The target is a BLUF domain-containing protein from Methylobacteriaceae.

Target sequence: MLHMLIPVQRQGPALMIHQLVYYSRNTVPGGDRAMLTNMREILSVSQRNNSRDGITGFLIFDKTHFVQILEGDRAKVTETYTRIARDSRHSAAAIINVRDVEARLFPNWTMGGAMRTPEVQEVYLQHGFGGPLEPSRLKSEQIIRLALDLQAFEVSRRQGQRLAS

Starting minibinder sequence: DDVPLEAAMAVVMRLVNEGFNPEVLEEAEAFLKTEAFDGLSDSAQEELRSIIAEARKKVAEKQ

The predicted pose of the binder on its target:
Amino acid sequence: MLHMLIPVQRQGPALMIHQLVYYSRNTVPGGDRAMLTNMREILSVSQRNNSRDGITGFLIFDKTHFVQILEGDRAKVTETYTRIARDSRHSAAAIINVRDVEARLFPNWTMGGAMRTPEVQEVYLQHGFGGPLEPSRLKSEQIIRLALDLQAFEVSRRQGQRLAS
Amino acid sequence: DDVPLEAAMAVVMRLVNEGFNPEVLEEAEAFLKTEAFDGLSDSAQEELRSIIAEARKKVAEKQ
């Protein structure tokens, strides 16, 4: 009996996950009320668009910077970054790194880091970040490792909350 | 330092990320009774109350 030969499958661009790491500054004038309004607006639009487009990742808020990892289809991630870079509510958006990976590191799109409680500060300190992030001086690997630990912290916090209720 | 604003931003972030979760809404409403909330400006307090009220409606609509 002749064994069937199975040809090697070619990987197309649609099989790879596009991973984009970028930062921007929050440049909202108008004090703490405007900061809350703008933050809610940016987050709500991002949540809807990322859910619609199958984009996952993690958004870090740290003082005056947004640092974000986006994962998904290359065309959708590129469109999303283009919209962010043109949005007047952000300034100085800059790409830190872009690469194609075989699997998502972030299964959902979530966010963290907005308040440095002692527990959150310990996560930052484990990565060598005692003060505010300086994203223009960071490598994407540093950001990804921090984001994974901030995500794990948020999952653990939610589990502790559910057990207490 | 901006501890009250940072705490308020954390509340808003959680509401957007999990705003249909009644437990997250309960946390946000509890924040309104904290010293950190009292440390916000009057206009920031009004904005956060409005954000929480909107979240409360969404939780009620989800049943």
């Amino acid at each position: 009996m002749l064994h069937m030969l199975i040809p090697v499958q070619r990987q197309g661009p649609a099989l790879m996950i596009h991973q984009l790491v970028y930062y921007s500054r929050n440049t909202v004038p108008g004090g703490d009320r405007a900061m809350l309004t703008n933050m809610r607006e940016i987050l709500s639009v991002s949540q809807r668009n990322n859910s619609r487009d199958g984009i996952t990742g993690f958004l870090i808020f740290d003082k005056t910077h947004f640092v974000q990892i986006l994962e998904g289809d290359r065309a959708k991630v590129t469109e999303t970054y283009t919209r962010i870079a043109r949005d007047s509510r952000h300034s100085a958006a800059a790409i830190i790194n872009v690469r194609d990976v075989e699997a998502r590191l972030f299964p959902n799109w979530t966010m963290g880091g907005a308040m440095r409680t002692p527990e959150v500060q310990e996560v930052y300190l484990q990565h060598g970040f005692g003060g505010p992030l300086e994203p223009s001086r960071l490598k994407s690997e540093q950001i990804i490792r921090l984001a994974l630990d901030l995500q794990a912290f948020e999952v653990s916090r939610r589990q502790g909350q559910r057990l207490a209720s | 330092d901006d501890v009250p604003l940072e705490a308020a931003m954390a509340v808003v972030m959680r509401l957007v990320n999990e705003g249909f979760n009644p437990e997250v809404l309960e946390e946000a409403e509890a924040f309104l009774k904290t010293e950190a909330f009292d440390g916000l400006s009057d206009s920031a307090q009004e904005e956060l109350r409005s954000i929480i009220a909107e979240a409360r409606k969404k939780v009620a609509e989800k049943q």

Every structure and binding outcome described here is a model's prediction, not a measurement.

The first mutant of the binder is Glu6Asp/Ala8Leu/Glu47Lys. In the starting design, which serves as the baseline, Glu6 pairs with target Lys63, Ala8 rests on target Leu36, and Glu47 salt-bridges target Arg33 and Arg40 and hydrogen-bonds to Thr37. The mutant is far inferior by the score. The pose shifts, these salt bridges vanish, and Lys47 sits near target Arg40, where charge repulsion is a likely cost.

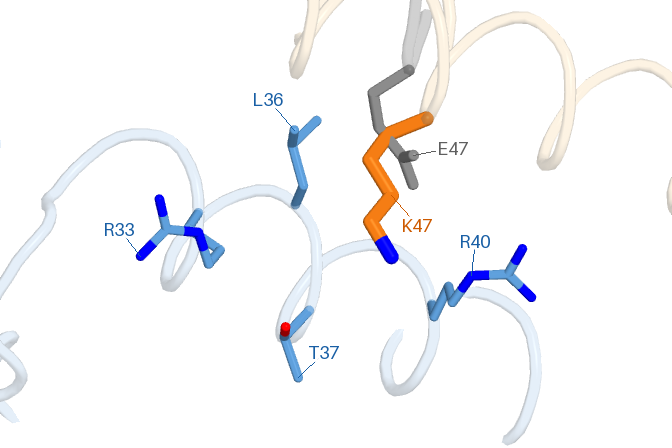
Glu47Lys with target Arg33, Leu36, Thr37 and Arg40 (old side chain gray, new orange, target residues blue). These views use one predicted model apiece and draw its polar contacts as dashes; a bond that most other predictions lack is treated as absent in the text.

In Val16His/Glu27Asn/Ser41Asn, the original residues respectively contact target Leu43, hydrogen-bond to Gln161 and graze Asp32. The result is inferior by the score. His16 adds target Trp109, but Asn27 has no stable partner and binder Val12 loses target Arg40. A polar ring may suit the Leu43 surface less well than valine.

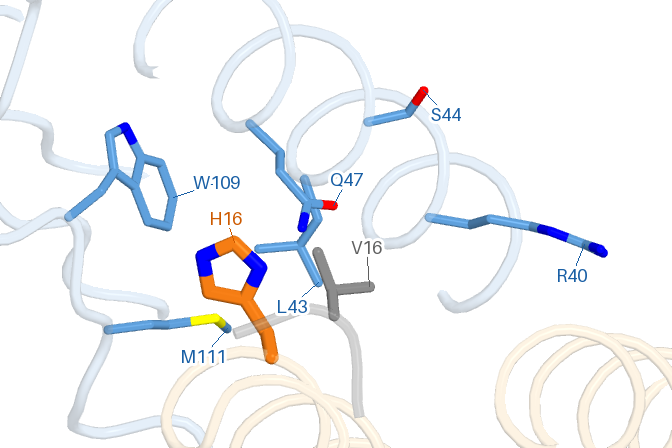
Val16His among target Arg40, Leu43, Gln47, Trp109 and Met111.

Glu23Gln/Ser43Val/Glu54His alters a faint contact with target Arg162, a contact with Arg33 and a salt bridge to Arg40. By the score, it is inferior. Val43 keeps target Arg33, while Gln23 and His54 disengage. Removing two acids near arginines may weaken the charge match.

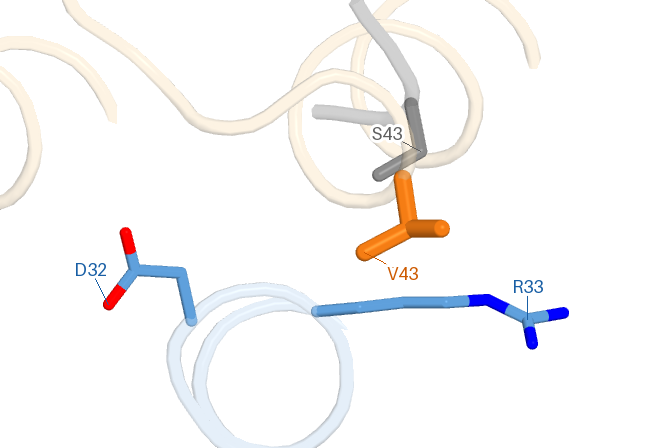
Ser43Val beside target Asp32 and Arg33.

Val3Ile/Met9Glu/Arg14His changes a valine with no lasting contact, a methionine against target Met39 and an arginine near the like-charged target Arg157. This mutant is inferior to the baseline. Ile3 and His14 hold no contacts, while Glu9 lies among target Leu36, Met39, Phe61 and Met115, probably a costly place to bury a charge.

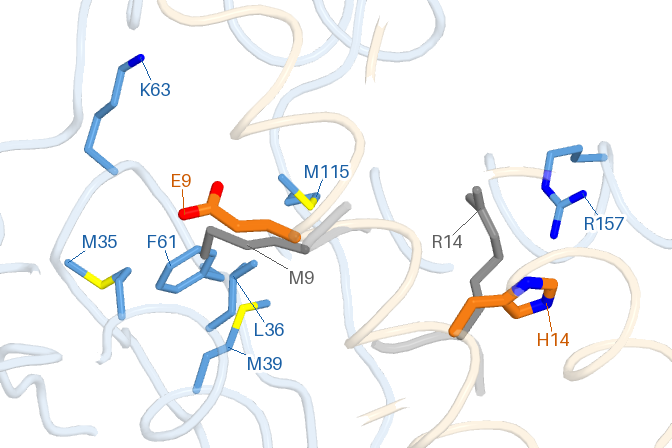
Met9Glu and Arg14His with target Leu36, Met39, Phe61, Met115 and Arg157.

Next is Leu5Asn/Ala8Trp/Glu18Tyr. Leu5 lies against target Asp32 and Leu36, Ala8 shares Leu36, and Glu18 forms a salt bridge with target Arg158. The score rates the mutant far inferior. The model cannot place it reliably, so lost hydrophobic contact, crowding and a lost charge pair all remain possible causes.

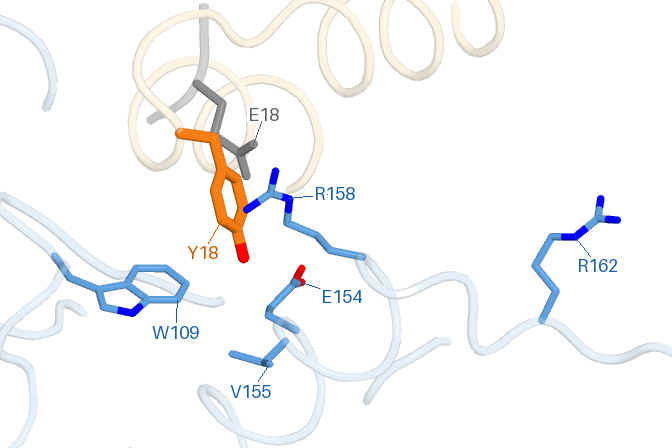
Glu18Tyr near target Trp109, Glu154, Arg158 and Arg162.

Val12Arg/Arg14Gln/Glu18Asp replaces residues facing target Arg40, Arg157 and Arg158, respectively. It is far inferior by the score, with no dependable binding geometry. Arg12 would bring a long cation toward target Arg40, and the shorter Asp18 might not reach Arg158.

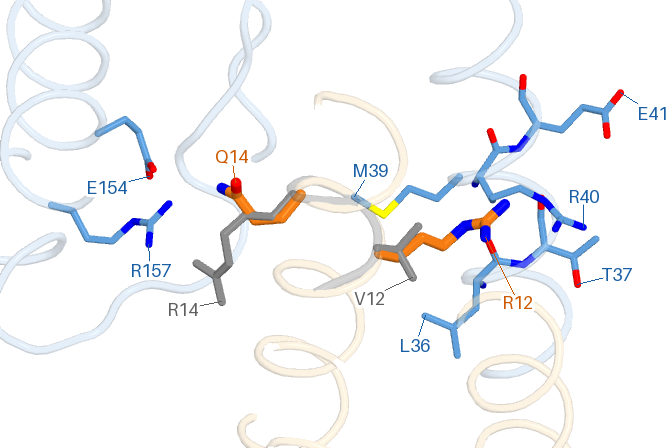
Val12Arg and Arg14Gln overlaid on the baseline pose, with target Leu36, Arg40, Glu154 and Arg157.

Glu27Ile/Glu47His takes away the acid bonded to target Gln161 and the acid bridging target Arg33 and Arg40. The pair proves far inferior, and its placement is uncertain. Histidine presumably cannot replace a carboxylate between two arginines, though Ile27 may contribute too.

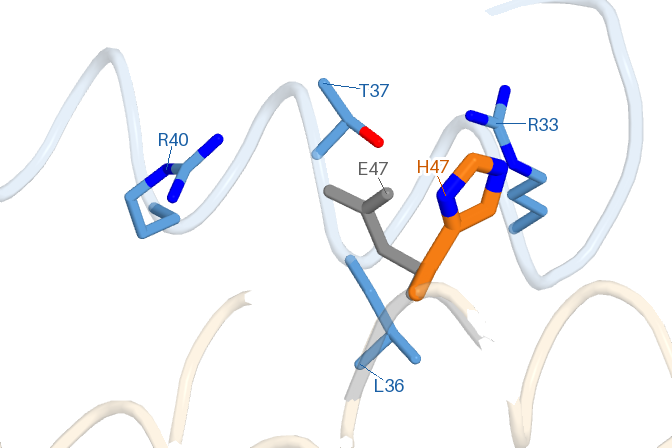
Glu47His overlaid on the baseline pose, with target Arg33, Leu36, Thr37 and Arg40.

Leu5Phe/Val16Ile/Glu47Arg acts on the contacts with target Asp32 and Leu36, with Leu43, and with the Arg33/Arg40 pair. By the score, the mutant is inferior. Phe5 adds target Met35 and Ile16 adds Arg40, Gln47 and Met111. Arg47 still bonds to target Thr37, but trading salt bridges for repulsion near Arg40 probably outweighs those gains.

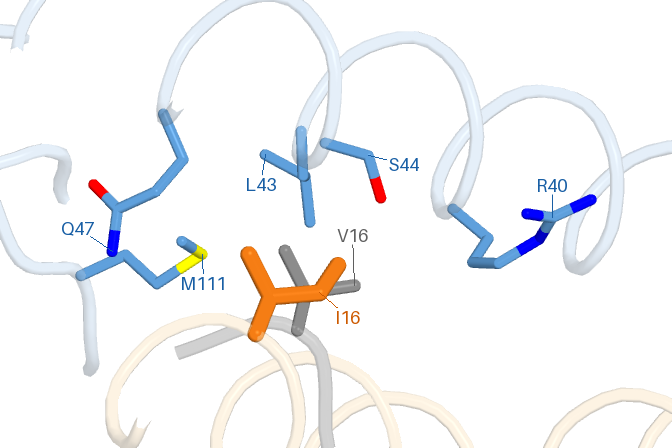
Val16Ile with target Arg40, Leu43, Gln47 and Met111.

In Arg14Ser/Glu27Arg/Ile51Val, the old side chains sit near target Arg157, bond to Gln161 and lean on Arg40. The mutant is comparable by the score, and the baseline stays. Ser14 and Arg27 have no regular partners, while Val51 retains target Arg40. Neither Arg14 nor Glu27 appears essential, although gains and losses could cancel.

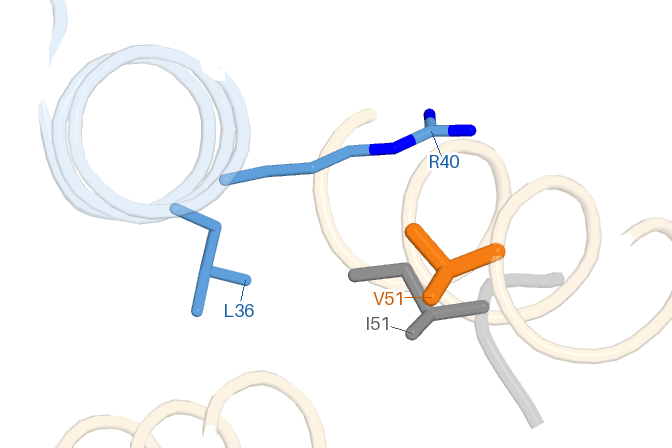
Ile51Val next to target Leu36 and Arg40.

Leu5Asn/Met13Ile/Glu27Asp changes the leucine on target Asp32 and Leu36, the methionine lying along target Met111, Gly112 and Ala114, and the partner of target Gln161. It comes out far inferior. Asp27 keeps its hydrogen bond, but Asn5 detaches, Ile13 shifts toward target Met39, Leu43 and Phe61, and binder Asn17 loses target Met111. The lost leucine and the branched shape at 13 are both plausible causes.

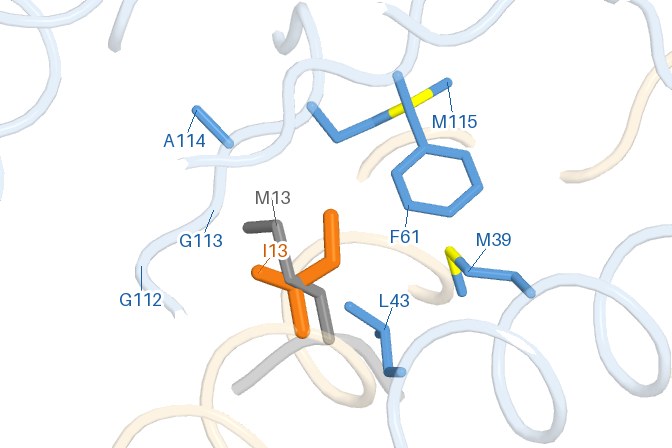
Met13Ile among target Met39, Leu43, Phe61 and Gly112 through Met115.

Leu5Phe/Arg14Leu substitutes the residue on target Asp32 and Leu36 and the one near target Arg157. The score finds it inferior. Phe5 also reaches target Met35 and Lys63, and Leu14 only skims Arg157. Binder Met13, Ala44 and Glu47 lose contact with target Ala114, Asp32 and Thr37, respectively, so the larger ring may disturb the fit.

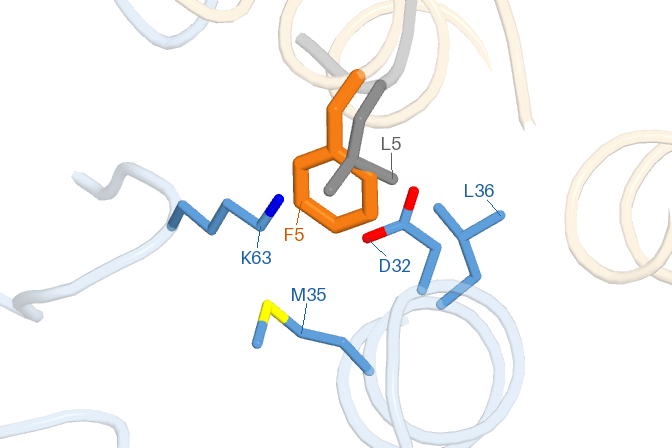
Leu5Phe with target Asp32, Met35, Leu36 and Lys63.

Ala8Trp/Glu18Tyr puts aromatics in place of the alanine on target Leu36 and the glutamate paired with target Arg158. This is far inferior by the score and yields no trustworthy pose. These two mutations are thus damaging even with Leu5 intact, though their shares cannot be separated.

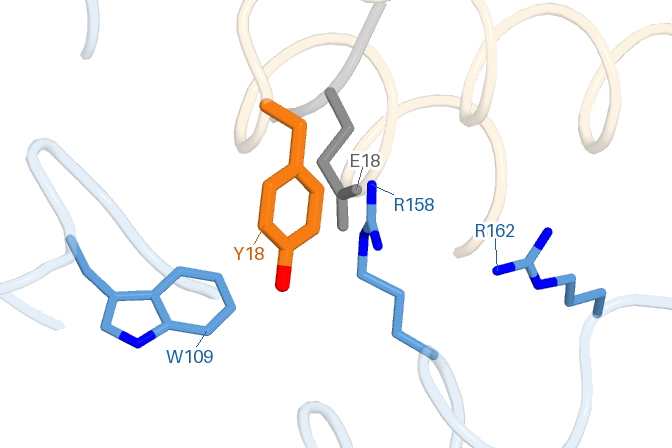
Glu18Tyr beside target Trp109, Arg158 and Arg162.

Arg14Tyr/Ser41Asn/Ile51Glu involves residues that neighbor target Arg157, brush Asp32 and rest against Arg40. The outcome is far inferior, with no reliable complex to explain it. Glu51 might seem a natural partner for target Arg40, but nonpolar contact with the arginine's stalk may matter more.

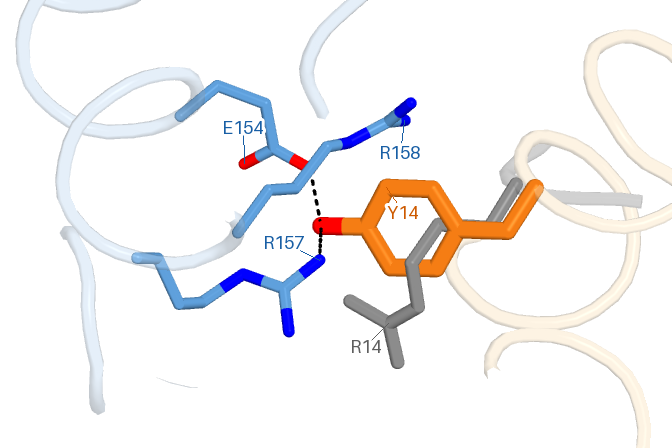
Arg14Tyr near target Glu154, Arg157 and Arg158.

Met13Leu/Arg14Gln/Glu54Ile alters the contact with target Met111, Gly112 and Ala114, the like-charge approach to Arg157 and a salt bridge to Arg40. By the score it is far inferior. Gln14 and Ile54 make only marginal contact. Leu13 moves toward target Met39 and Leu43, and binder Asn17 again loses target Met111. The resemblance to the Ile13 mutant suggests that this site prefers unbranched methionine.

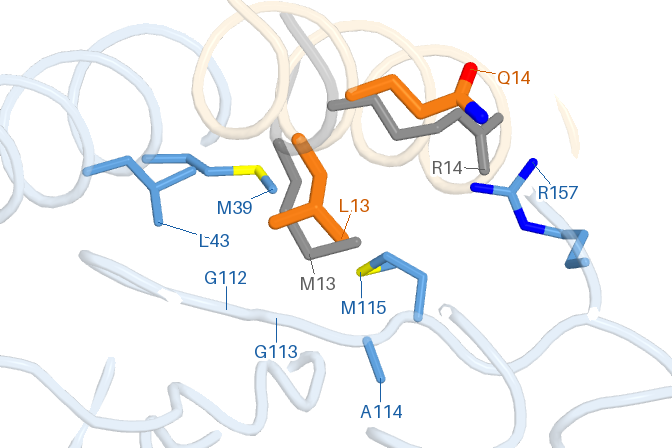
Met13Leu and Arg14Gln with target Met39, Leu43, Gly112 through Met115, and Arg157.

Ser41Pro/Glu54Arg changes a loop serine that grazes target Asp32 and the glutamate paired with target Arg40. The mutant is superior by the score and becomes the baseline. Pro41 has no persistent contact, and Arg54 lies against target Arg40 despite their like charges. Elsewhere, binder Arg14 gains a salt bridge to target Glu154. The mutated residues' contacts do not explain the gain, but proline may stiffen the loop.

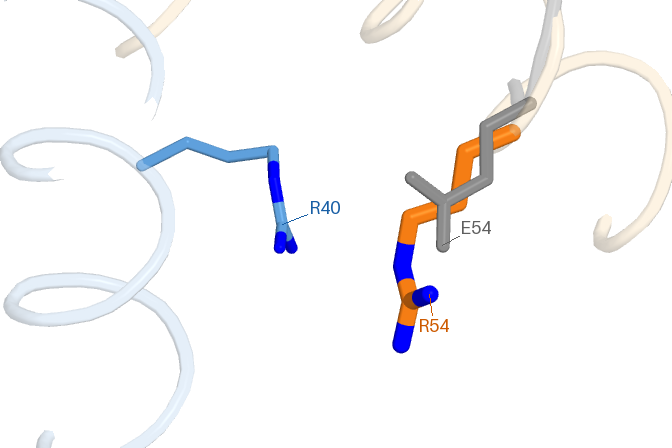
Glu54Arg alongside target Arg40.

On this baseline comes Met9Leu/Asn17Thr/Ser43Asp. Met9 touches target Leu36 and Met39, Asn17 bonds to the backbone of target Met111, and Ser43 skims target Asp32 and Arg33. The mutant is superior by the score, and all three mutations carry forward. Leu9 adds target Met35, Phe61 and Met115, Thr17 meets Gly112, and Asp43 sits against Arg33. Better filling of the hydrophobic patch and an acid beside an arginine could both help.

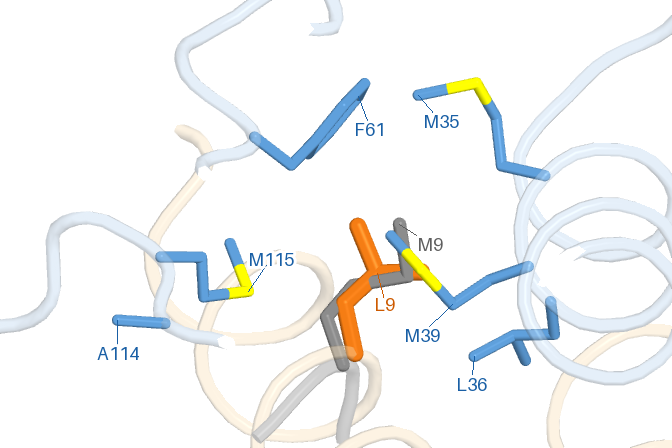
Met9Leu among target Met35, Leu36, Met39, Phe61 and Met115.

Asp2Glu/Leu48Trp enlarges two residues that lightly contact target Lys63 and Leu36, respectively. It is far inferior to the baseline, and the model finds no convincing pose. Tryptophan may crowd the interface or the binder's core, though its effect is not isolated.

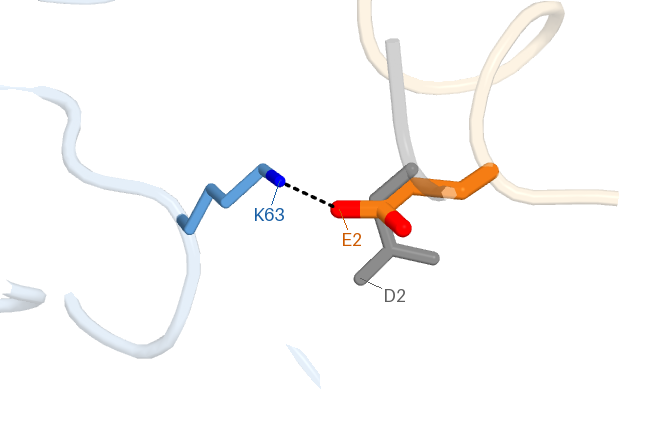
Asp2Glu near target Lys63.

In Glu6Ile/Ala7Leu/Arg54Glu, Glu6 starts out paired with target Lys63 and touching Met115, Ala7 has no steady partner, and Arg54 lies near target Arg40. By the score the mutant is superior, and it becomes the baseline. Ile6 covers target Met115 and Thr117, and Leu7 joins it on Thr117, plausibly extending the nonpolar interface. The restored Glu54 only brushes target Arg40, so arginine is evidently not required at 54.

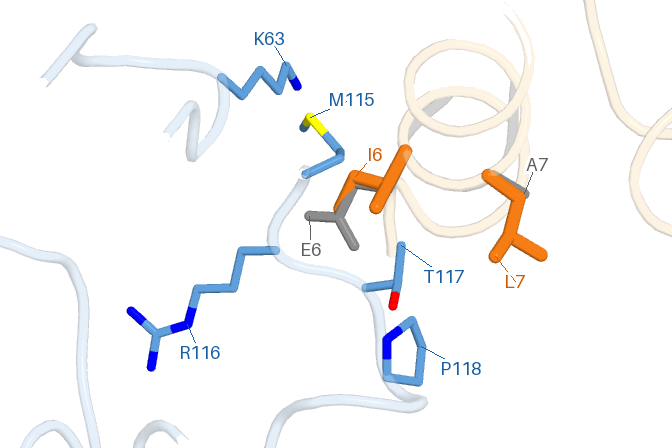
Glu6Ile and Ala7Leu with target Lys63, Met115, Thr117 and Pro118.

This mutant is the best design overall, far superior to the start by the score and with a confidently predicted interface. It carries Glu6Ile/Ala7Leu/Met9Leu/Asn17Thr/Ser41Pro/Ser43Asp.

Final sequence: DDVPLILALAVVMRLVTEGFNPEVLEEAEAFLKTEAFDGLPDDAQEELRSIIAEARKKVAEKQ

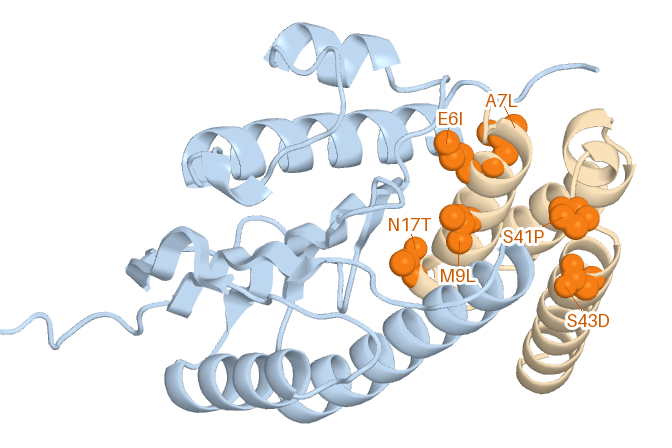
The final complex, with the target pale blue, the binder pale orange and side chains that differ from the start as orange spheres.

The predictions favor a binder whose first helix presents medium-sized nonpolar side chains. Leu5 and Leu9 cover target Met35 and Leu36, while Ile6 and Leu7 reach target Thr117. Met13 lies between target Met39, Leu43 and Ala114, and Val12, Val16 and Ile51 rest on target Arg40 or Leu43. Around this center, acids are favored opposite the target's arginines, especially Glu47 at target Arg33 and Glu18 at target Arg158, with Asp43 as possible support. Proline at 41 and threonine at 17 accompany gains, while positions 14, 27 and 54 allow some variation.

The predictions disfavor replacing binder Glu47 or Glu18, placing polar or charged residues at 5, 9, 12, 16 or 51, using branched residues at 13, and adding bulky aromatics at 5, 8 or 48. Because every mutant combines several mutations, these preferences are inferred from groups of changes.